Interviewer: The target is phosphoribosylglycinamide formyltransferase: MTHRRPLRLVVLISGPGTNLQALIHAQHAGELDAEIQAVFSDHIDAQGLERARRADIDARYINPADYDDGAAFDAALAQEILVYDPDLVVLAGFMRILSPSFVETFAGRMLNIHPSLLPRFKGLDTHRRVLQAGERFHGATVHFVTKDMDGGPSVIQYRIQVRTKDTATSLKDRVSQGEHIVLPRAVAWFAEQRLSVNDGAVMLDGRQLMQPVLVEGEV

The starting binder is: MSEKDEQWRIFLMKLVDALEEALDKGDKKLYEEVKTDFLKRQKEKGFTKPALVKYVEMVLETFKKLLQ

Designer: All structures and binding outcomes here are computed, not measured.

Interviewer: The binder's D5 sits near the target's like-charged E31, while its Y55 hydrogen-bonds to target H25 and rests against H25 and H28. What happens to binding in the D5R, Y55H variant?

Designer: It likely goes down, so the starting design remains the parent. No reliable pose emerges. Histidine may fall short of tyrosine's contacts, but this pair cannot separate the two effects.

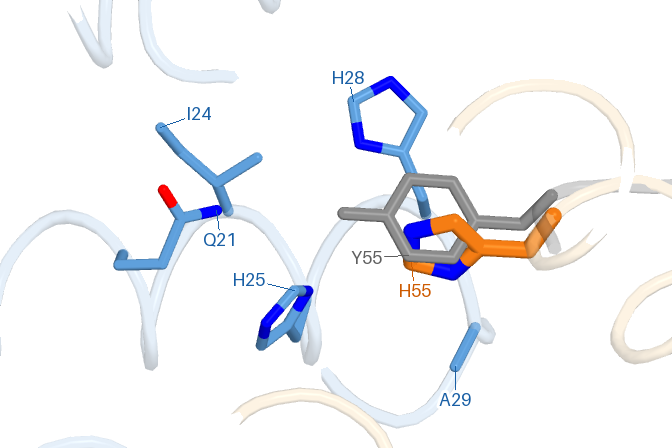
Y55H overlaid on the parent's pose, with the old side chain gray, the new one orange, and target residues including H25 and H28 blue. Here and below, any dashes link polar atoms that lie close in one sampled model; the description keeps to bonds found in a majority of the models.

Interviewer: Binder L12 lies against target H25. What happens if we go with L12Q?

Designer: Predicted binding gets weaker, and the binder's placement becomes uncertain. A polar amide probably covers the histidine ring less well than a nonpolar side chain.

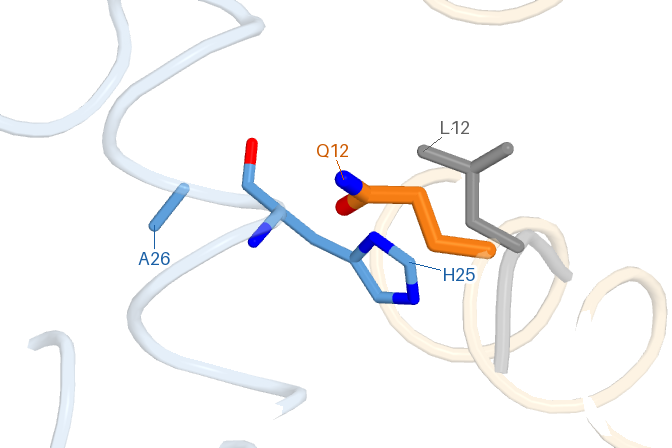
L12Q on the parent's pose, beside target H25 and A26.

Interviewer: A51, in the binder's third helix, has no steady target contact. What does A51P do to affinity?

Designer: Reduces it, according to the prediction, with no dependable pose. Contacts don't explain this, though proline may constrain the backbone awkwardly.

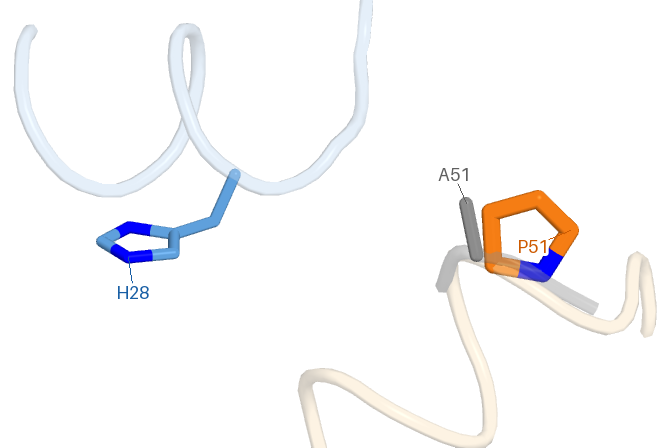
A51P on the parent's pose, near target H28.

Interviewer: Binder Y55 engages target H25 and H28, and binder L66 leans on target R54. True or false: Y55S with L66Q would cost some binding.

Designer: True, a loss is predicted, and the pose is unresolved. Both replacements swap packing surface for polar groups, so either could be responsible.

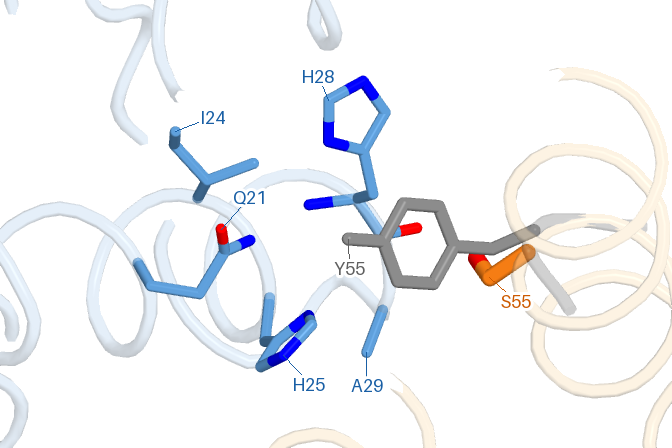
Y55S on the parent's pose, facing target H25 and H28.

Interviewer: Binder D5 still sits near target E31. Does D5T favor binding or disfavor it?

Designer: Favors it in the model, and this becomes the parent. T5 touches E31 and hydrogen-bonds to it, plausibly turning repulsion into attraction. Elsewhere, binder T62 picks up target R54, while binder I10 loses target I181.

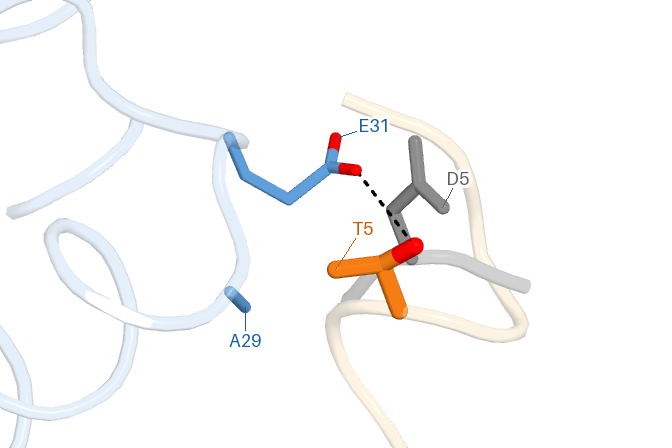
D5T beside target A29 and E31.

Interviewer: Back to binder L12, against target H25. What happens to binding in the L12M variant?

Designer: It likely goes up, so M12 is carried forward. It keeps the H25 contact, and binder W8 gains contact with target A29. Methionine, nonpolar but more flexible, may fit the ring better.

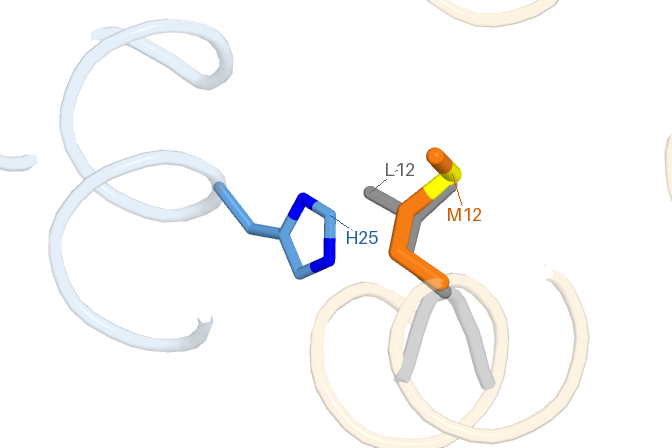
L12M beside target H25.

Interviewer: Binder E20 forms salt bridges with target R51 and R54 and a hydrogen bond with Q47. What if we go with E20Y?

Designer: Predicted binding gets much weaker, so E20 stays. No convincing pose remains, presumably because neutral tyrosine cannot balance two positive arginines.

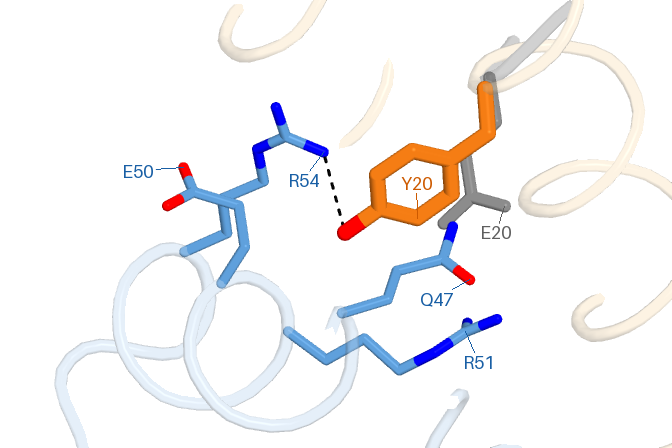
E20Y among target Q47, E50, R51 and R54.

Interviewer: Binder M13 nestles among target T18, Q21, A22 and H25. What does M13F do to affinity?

Designer: Sharply reduces the modelled affinity, leaving the placement uncertain. A rigid ring may be too broad for a space that accommodates methionine.

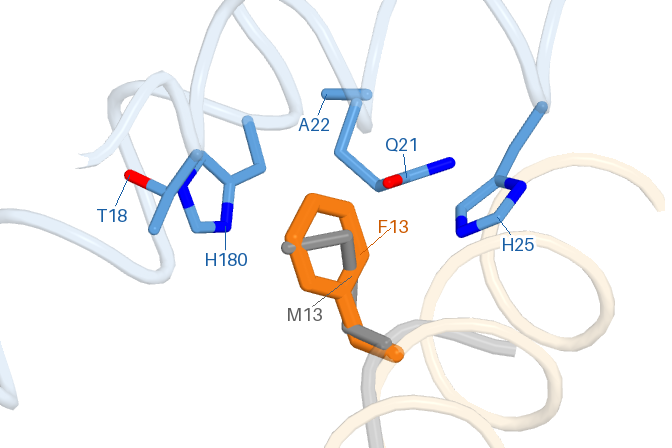
M13F among target T18, Q21, A22, H25 and H180.

Interviewer: True or false: Y55H alone, replacing the tyrosine against target H25 and H28, would cost binding.

Designer: True, and the predicted loss is large, with no reliable pose. This isolates position 55, at least in the current parent. Tyrosine's reach and its hydrogen bond to H25 probably both matter.

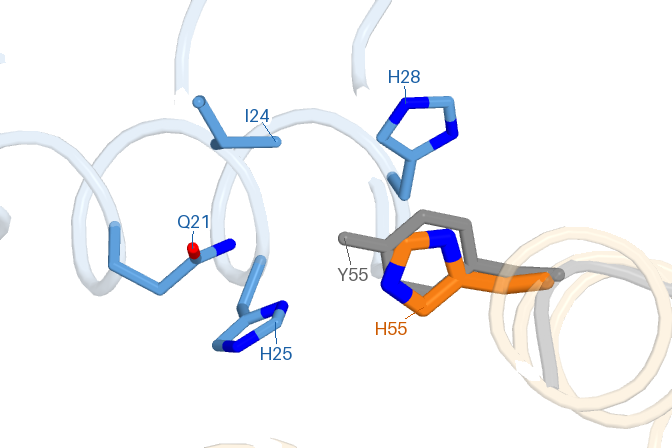
Y55H on the parent's pose, near target Q21, I24, H25 and H28.

Interviewer: Binder M1 grazes target R185, and binder F63 rests on target R54. Does M1Y with F63R favor binding or disfavor it?

Designer: Strongly disfavors it in the prediction, so neither is kept. The pose is unsettled. Repulsion between the new arginine and R54 is plausible, but M1Y could contribute too.

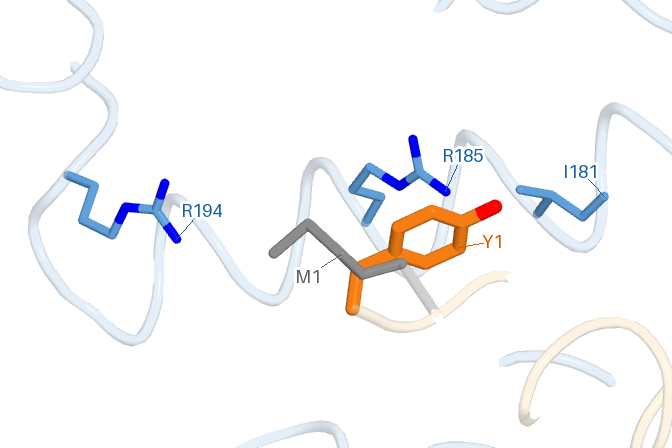
M1Y on the parent's pose, near target I181, R185 and R194.

Interviewer: Binder L52 touches target A29. What happens to binding in the L52F variant?

Designer: It likely goes up, making this the parent. F52 still touches A29, perhaps covering its methyl group more fully. Elsewhere, the backbone of binder S2 gains a hydrogen bond to target E31, binder R9 shifts from target A22 to H25 and A26, and binder E6 loses target I181.

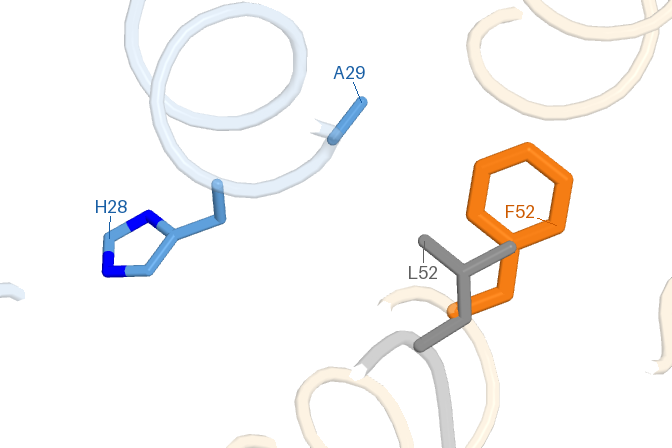
L52F beside target H28 and A29.

Interviewer: Binder E6 lies against target R185 in a salt bridge. What happens if we go with E6R?

Designer: Computed binding gets far weaker, so E6 stays. R6 touches target I181, but the salt bridge disappears, as do the hydrogen bonds from binder S2 and T5 to target E31. Reversing the charge probably unsettles this end of the first helix.

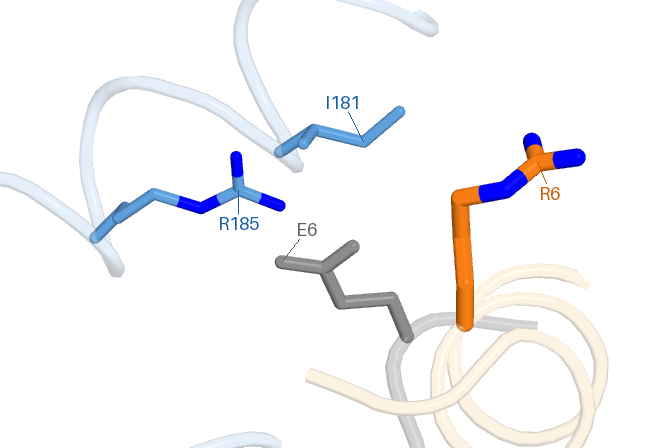
E6R beside target I181 and R185.

Interviewer: Binder V16 sits against target Q21. What does V16A do to affinity?

Designer: It is expected to reduce it greatly, and no clear pose emerges. Alanine may leave a gap against Q21 or give neighboring binder side chains less support.

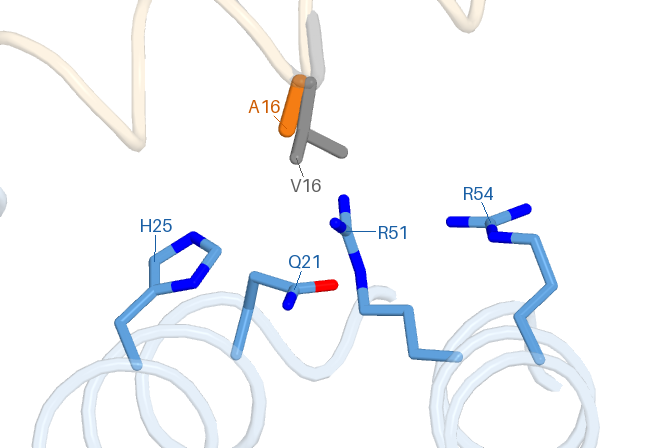
V16A on the parent's pose, near target Q21, H25, R51 and R54.

Interviewer: Binder R9 touches target H25, A26 and P184 and hydrogen-bonds to the backbone of H180. Binder I10 touches target I181. True or false: R9I with I10L would cost binding.

Designer: False; a large gain is predicted, and both join the parent. I9 contacts target A22, H25 and A26, while L10 spans target Q177 and I181. Binder E6 regains target I181, binder W8 reaches target H25, and binder K49 forms a salt bridge with target E31. Nonpolar packing may outweigh the lost hydrogen bond, but neither replacement can be credited alone.

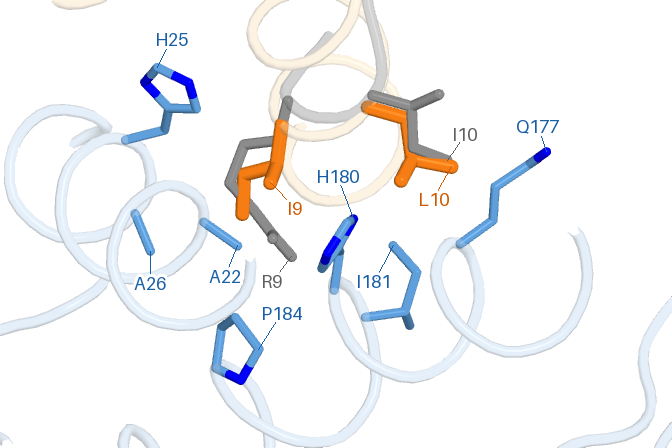
R9I and I10L among target A22, H25, A26, Q177, H180, I181 and P184.

Interviewer: Binder F52 rests on target A29. Does F52Y favor binding or disfavor it?

Designer: Neither, it seems from the prediction, so F52 stays. Y52 only brushes target A29 and E31, and its hydroxyl apparently adds little.

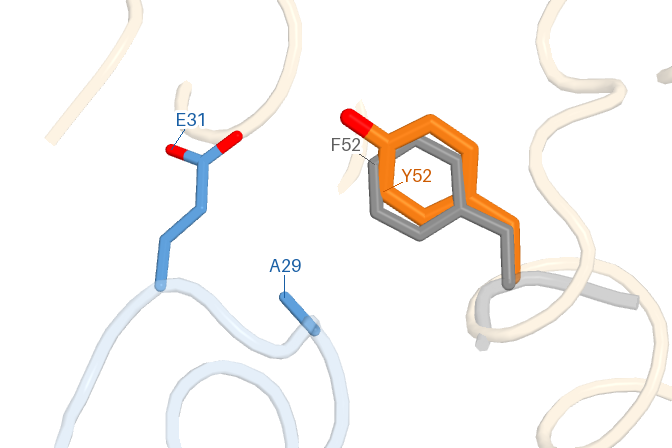
F52Y beside target A29 and E31.

Interviewer: Binder A51 now skims target H28 and A29. What happens to binding in the A51S variant?

Designer: It likely stays put, and the parent keeps alanine. S51 hydrogen-bonds to the backbone of target A29, while binder W8 loses target H25. The two effects may cancel.

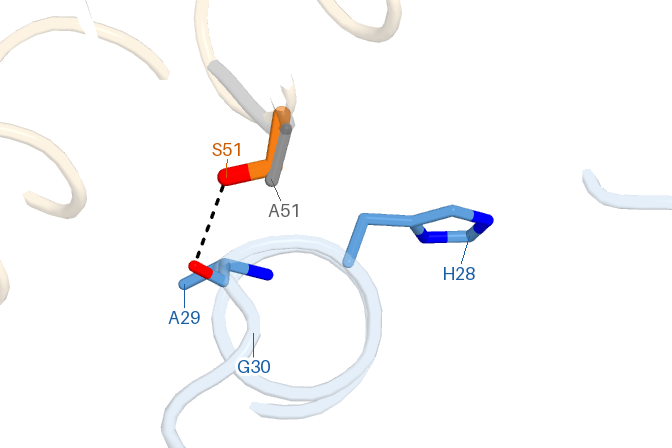
A51S beside target H28, A29 and G30.

Interviewer: Which design comes out best overall?

Designer: The one carrying D5T, R9I, I10L, L12M and L52F, predicted to bind far better than the start: MSEKTEQWILFMMKLVDALEEALDKGDKKLYEEVKTDFLKRQKEKGFTKPAFVKYVEMVLETFKKLLQ

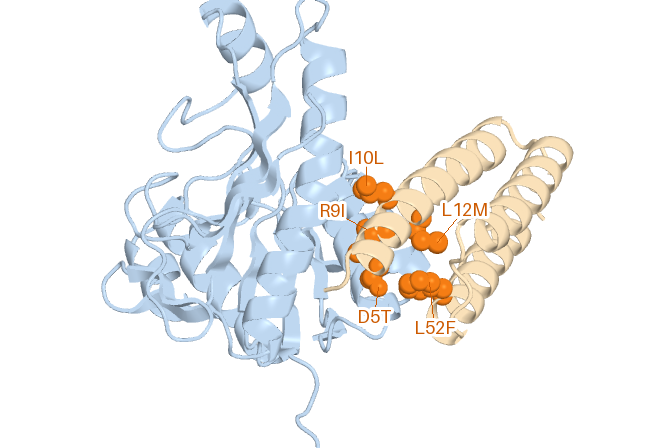
The whole final complex, with the target pale blue, the binder pale orange, and side chains that differ from the start as orange spheres.

Interviewer: What does this target want from a binder?

Designer: The predictions favor nonpolar cover along the target helix from T18 to A29. The binder's first helix supplies isoleucine at 9, methionines at 12 and 13, and valine at 16, with leucine at 10 reaching target Q177 and I181. Positions 9 and 10 are supported only as a pair. The third helix adds an aromatic ring at 52 and a hydrogen-bonding tyrosine at 55.

Around that patch, they favor respecting the target's charges: glutamate at binder position 6 for target R185, glutamate at 20 for target R51 and R54, and neutral threonine at 5 for target E31. They argue against losing either glutamate, shrinking 16 or 55, or placing glutamine at 12, phenylalanine at 13 or proline at 51.